Scientist: The target is a phage-related protein from Pseudomonadota.

Target sequence: MKKLQAKFYRTQGGIEPAREFLKELDPLDRKTVGADVATVEFGWPVGMPTCRPLGNGLWEVRSRISNGRIVRVIFCIADEAMVLLHGFVKKSQKTPKTDLDLAKSRKKEMEK

Starting minibinder: QKKKIHYTKEQKKRVKELKKEAKEALAKKDYEGAILAYAELISIANEAGDNSGAYAAKREQAFSKVFKPKNGVIAFLMN

Co-folded model of the target and the binder:
Amino acid sequence: MKKLQAKFYRTQGGIEPAREFLKELDPLDRKTVGADVATVEFGWPVGMPTCRPLGNGLWEVRSRISNGRIVRVIFCIADEAMVLLHGFVKKSQKTPKTDLDLAKSRKKEMEK
Amino acid sequence: QKKKIHYTKEQKKRVKELKKEAKEALAKKDYEGAILAYAELISIANEAGDNSGAYAAKREQAFSKVFKPKNGVIAFLMN
């Protein structure tokens, strides 16, 4: 049975930033991300290589999409929800500090 | 020129183990177990530069046996 329910983080203004990012992907690439997210929903708790812990209650799921690109989605766990905080295309092997800080900020905002 | 596919000795061993796990899971209709095995196979294939998509297709087949998303995040992503 499914262990988590994926949800998009929503700002106070009603924007779901990860949804907006993923919306811009080609349909087949978006489906690939969907399959990887669904795998986390079923398999939680699941570690490397499927999910990478980033510290501070943050996790990352990676999806290889068209043209050799890698989409990274940073999420946190709230109750039984997998809350998708931030999505981006890989520019380096490490999660950039700016992307990590953004996810941290959104997690903190969500928790108030 | 296409990138050369390269599985390490350790990856080849793990692939063999995971294919067996997936086969055994499917035989007893443990589609969740198959999905997890294929997910690790996909990750290994990605590391090795194997872009065939064979394990992703098998994972999709296993997903079709256990859920059909109607709404929410997964429906948005896979629809």

All structures and binding effects here are computed predictions, not measurements.

If the binder carried E60A, would its binding get stronger?

Colleague: No, it is predicted to weaken greatly. Binder Glu60, in helix 3, forms a salt bridge with target Lys31. Alanine has no charge to offer, and the variant finds no reliable binding position, which suggests that this pairing helps anchor the binder.

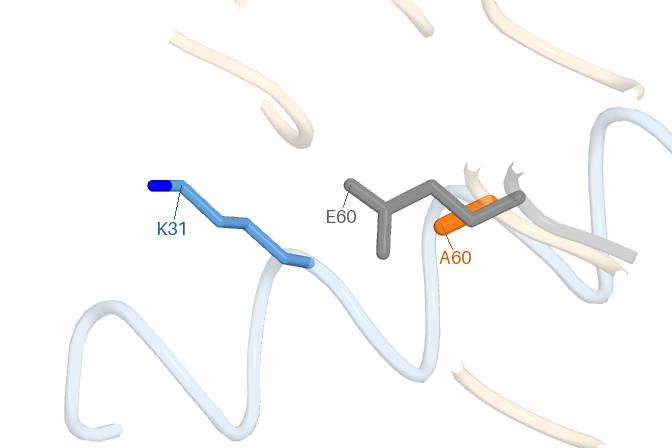
E60A, with the old side chain in gray, the new one in orange and target Lys31 in blue. In every panel, a dashed line is a polar contact in that particular model; the text goes by what most predictions agree on, which may be fewer bonds.

Scientist: I'm deciding whether to order the L77V variant. Does it bind better or worse than the running best?

Colleague: Worse; predicted binding drops. Leu77, in binder helix 4, rests against target Leu22, Arg30, Val33 and Gly34, and shares a backbone hydrogen bond with target Lys31. Valine retains only Arg30 and Gly34, while binder Met78 loses target Gly34 and Ala35. Valine is probably too short to fill this space.

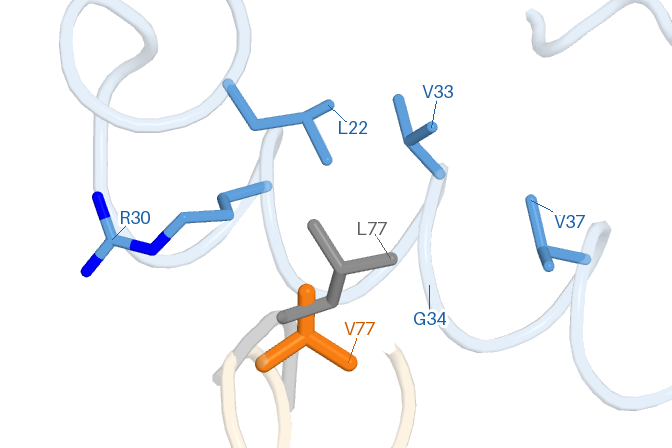
L77V beside target Leu22, Arg30, Val33 and Gly34.

Scientist: With F76D in the binder, what outcome would you anticipate?

Colleague: Essentially no change in predicted binding. Binder Phe76, in helix 4, lies against target Phe8, Arg19, Lys23 and Arg30. Aspartate exchanges that packing for a salt bridge with Arg19, which may compensate. The running best keeps phenylalanine.

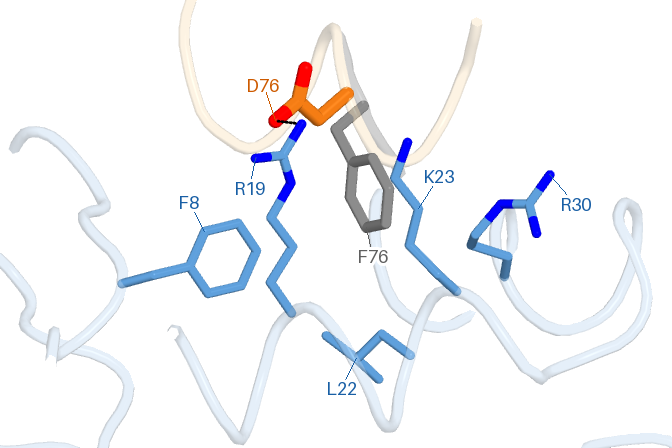
F76D among target Phe8, Arg19, Lys23 and Arg30.

Scientist: True or false: compared with the running best, F63K changes binding very little.

Colleague: False; modelled binding deteriorates sharply. Phe63, in binder helix 3, covers Ala35, Ala38, Thr39 and Phe42 along a target helix. With lysine, no convincing complex emerges, plausibly because burying a charge against this largely nonpolar surface is costly.

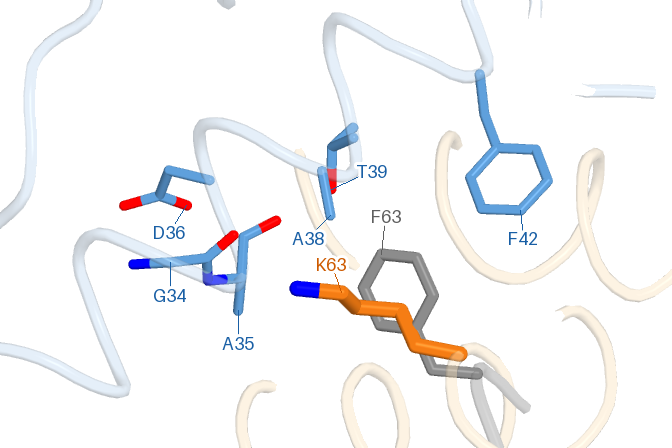
F63K overlaid on the earlier pose, with target Ala35, Ala38, Thr39 and Phe42.

Scientist: Suppose L77K were present. Would this become a poorer binder?

Colleague: Yes, a far poorer one is predicted. Binder Leu77 reaches the hydrophobic target residues Leu22 and Val33, whereas the lysine variant cannot be placed with confidence. Together with valine, this suggests that the site needs both reach and nonpolar character.

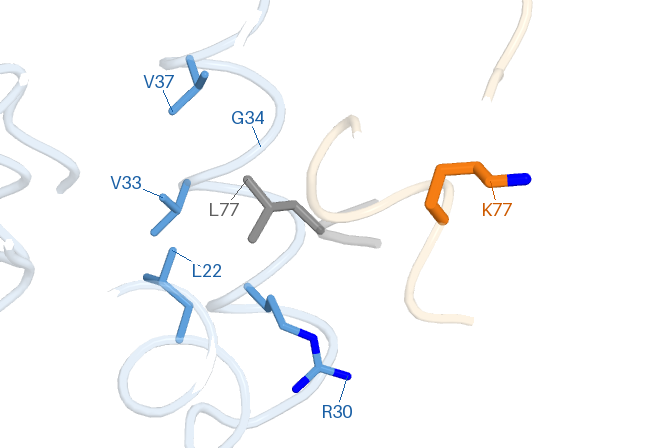
L77K overlaid on the earlier pose, with target Leu22, Arg30, Val33 and Gly34.

Scientist: If the binder carried F63H, would binding strengthen?

Colleague: No, it is expected to weaken a great deal. Of the target residues under binder Phe63, histidine keeps Ala38 but loses Ala35, Thr39 and Phe42. A smaller, more polar ring seems unable to cover this stretch.

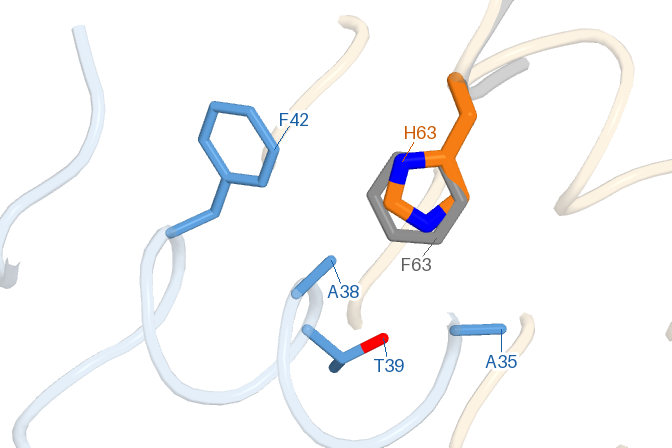
F63H facing target Ala35, Ala38, Thr39 and Phe42.

Scientist: Does the F76L variant bind better or worse than the running best?

Colleague: Neither, it's predicted to be about the same. Leucine keeps target Phe8 and Arg19 but gives up Lys23 and Arg30, and elsewhere binder Asn51 gains a hydrogen bond to target Arg64. The aromatic ring appears dispensable, though the replacement is not kept.

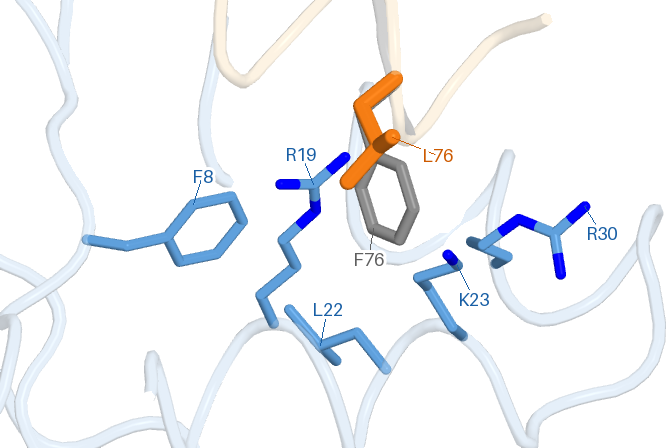
F76L among target Phe8, Arg19, Lys23 and Arg30.

Scientist: What would you anticipate from R59Y?

Colleague: A steep decline in predicted binding. Arg59, in binder helix 3, leans on target Ala35, forms a salt bridge with Asp36 and hydrogen-bonds to Thr39. The tyrosine variant has no dependable docking position, perhaps because a rigid, neutral ring cannot reproduce that network.

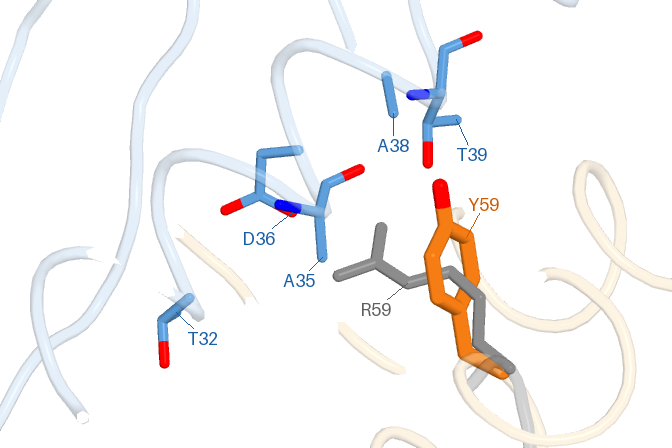
R59Y overlaid on the earlier pose, with target Ala35, Asp36 and Thr39.

Scientist: True or false: F76M changes binding very little.

Colleague: True, according to the prediction. Methionine preserves the contacts with target Phe8, Arg19 and Lys23, losing only Arg30. Binder position 76 seems to accept quite different side chains without benefiting from them, so Phe76 stays.

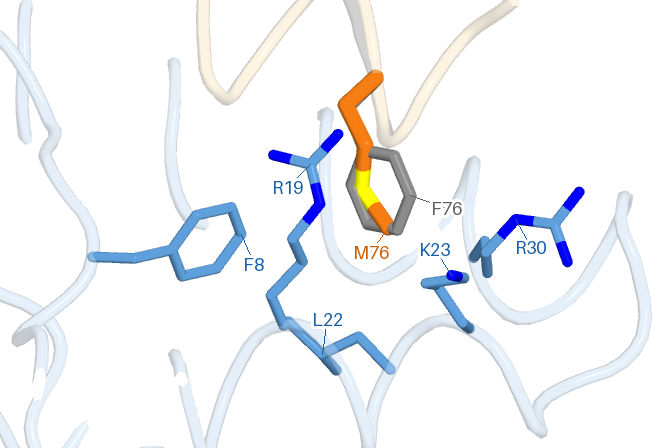
F76M among target Phe8, Arg19, Lys23 and Arg30.

Scientist: Suppose L36N were present. Would the binder be poorer?

Colleague: Yes, it is predicted to be poorer. Leu36, in binder helix 2, sits against target Gly43, while asparagine only grazes that residue and target Thr39. Glycine leaves the backbone exposed, and leucine's nonpolar bulk probably covers it better than a polar amide does.

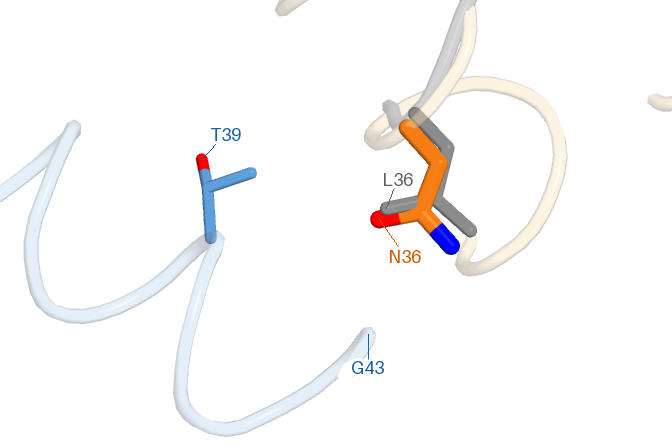
L36N near target Thr39 and Gly43.

Scientist: If the binder carried R59A, would binding get stronger?

Colleague: No, computed binding becomes much weaker. A methyl group cannot supply arginine's bonds to target Asp36 and Thr39, and the variant's placement is uncertain. Crowding alone is therefore unlikely to explain this position's sensitivity.

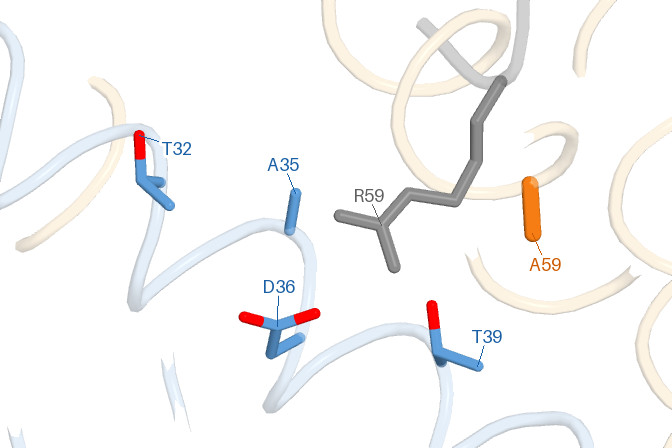
R59A opposite target Ala35, Asp36 and Thr39.

Scientist: I'm considering ordering A39S. Is it better or worse than the running best?

Colleague: Neither; predicted binding is about level. Binder Ala39, in helix 2, only brushes target Thr39. Serine makes fuller contact and hydrogen-bonds to it, and binder Asn51 gains a hydrogen bond to target Arg64. These bonds may merely repay the cost of displacing water. The running best retains alanine.

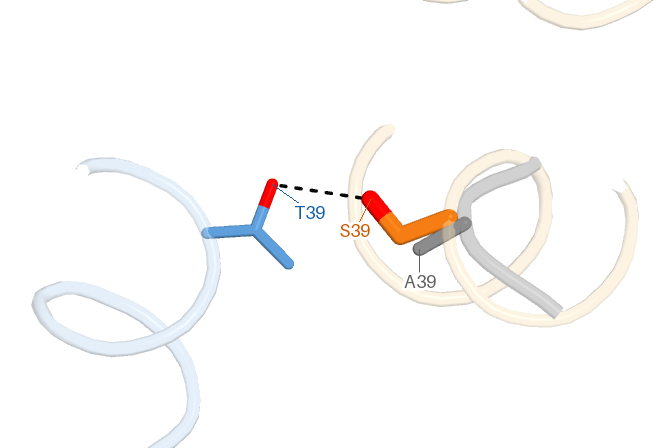
A39S next to target Thr39.

Scientist: What outcome would you expect with R59L?

Colleague: A large predicted decline. Leucine is hydrophobic and cannot replace binder Arg59's polar bonds to target Asp36 and Thr39. That may be why no trustworthy bound arrangement appears.

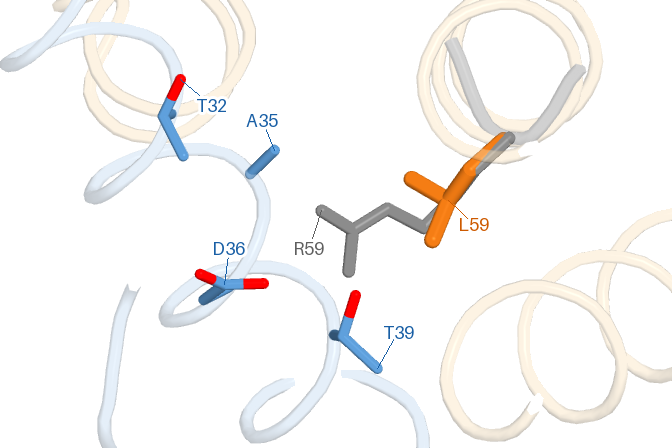
R59L overlaid on the earlier pose, with target Ala35, Asp36 and Thr39.

Scientist: True or false: R59N makes little difference to binding.

Colleague: False; modelled binding deteriorates severely, again without a well-defined complex. Asparagine can form hydrogen bonds, but it is short and neutral. All the replacements here point to a need for arginine's length and positive charge opposite target Asp36.

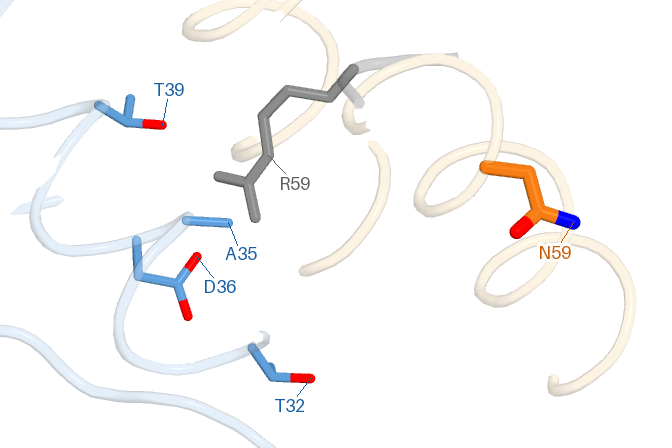
R59N overlaid on the earlier pose, with target Ala35, Asp36 and Thr39.

Scientist: Suppose F67L were present. Would this become a poorer binder?

Colleague: No, a better one is predicted, and it becomes the running best. Phe67, in a binder loop, presses against target Phe42, whereas leucine only skims Phe42 and Ala38. Meanwhile, binder Ile35 gains contact with target Thr39. Leucine's own contacts don't explain the improvement, though a smaller side chain might let binder helix 2 settle closer.

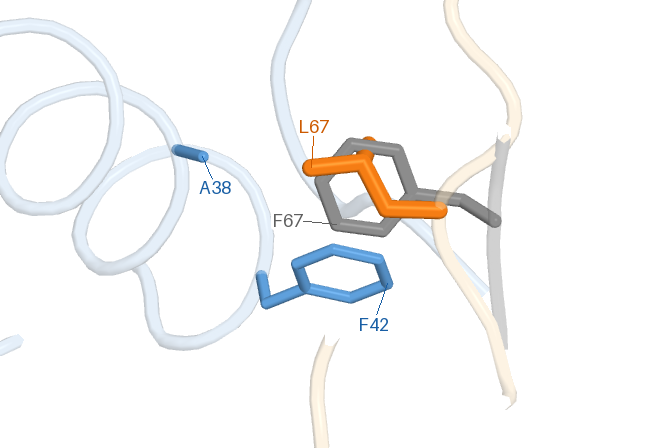
F67L near target Ala38 and Phe42.

Scientist: If that running best also carried E32R, would binding get stronger?

Colleague: Yes, it is predicted to strengthen, and the replacement is kept. Glu32, in binder helix 2, touches target Met1 and Phe42 and hydrogen-bonds to Met1's backbone. Arginine instead lies along target Phe42 and Gly43 and hydrogen-bonds to Gly43's backbone. Binder Ile35 gains target Phe42 and binder Leu36 gains target Val46, although binder Phe63 loses target Ala35 and binder Leu77 loses target Val33. Gly43 ends a target helix, where free backbone carbonyls would plausibly welcome a positively charged donor.

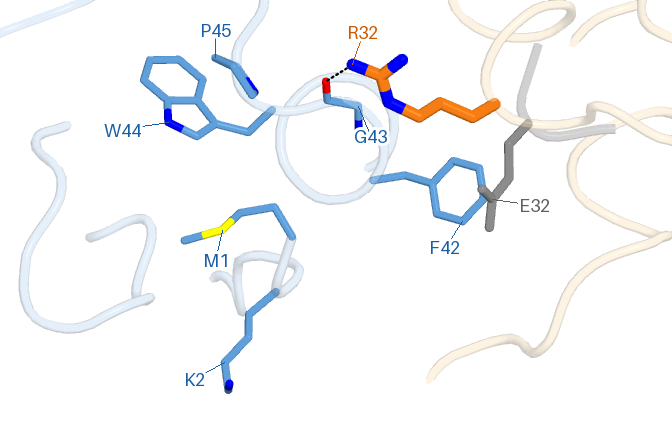
E32R with target Met1, Phe42 and Gly43.

Scientist: Which design is best overall?

Colleague: The one carrying F67L and E32R. It is predicted to bind far better than the starting design, with a confidently modelled interface.

Final sequence: QKKKIHYTKEQKKRVKELKKEAKEALAKKDYRGAILAYAELISIANEAGDNSGAYAAKREQAFSKVLKPKNGVIAFLMN

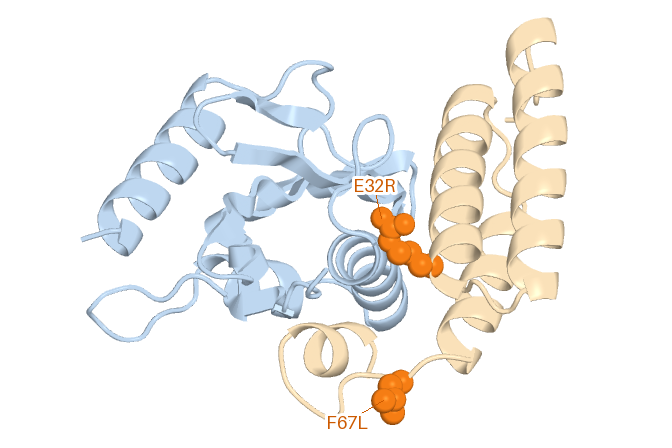
The final complex, with the target in pale blue, the binder in pale orange and the E32R and F67L side chains as orange spheres.

Scientist: What does this target want from a binder?

Colleague: The predictions favor nonpolar coverage of the target helix running from Arg30 to Gly43, supported by matched charges. Binder Arg59 pairs with target Asp36, and binder Glu60 with target Lys31. For packing, the binder does best with a large nonpolar ring at 63 and leucines at 36 and 77. Leucine is favored over phenylalanine at 67 and, with that in place, arginine over glutamate at 32.

The predictions argue against removing either salt bridge, putting polar or charged side chains at binder positions 36, 63 or 77, or shortening Leu77. Binder position 76 tolerates aspartate, leucine and methionine, and serine at 39 brings no clear gain, so an added contact does not by itself mean better predicted binding.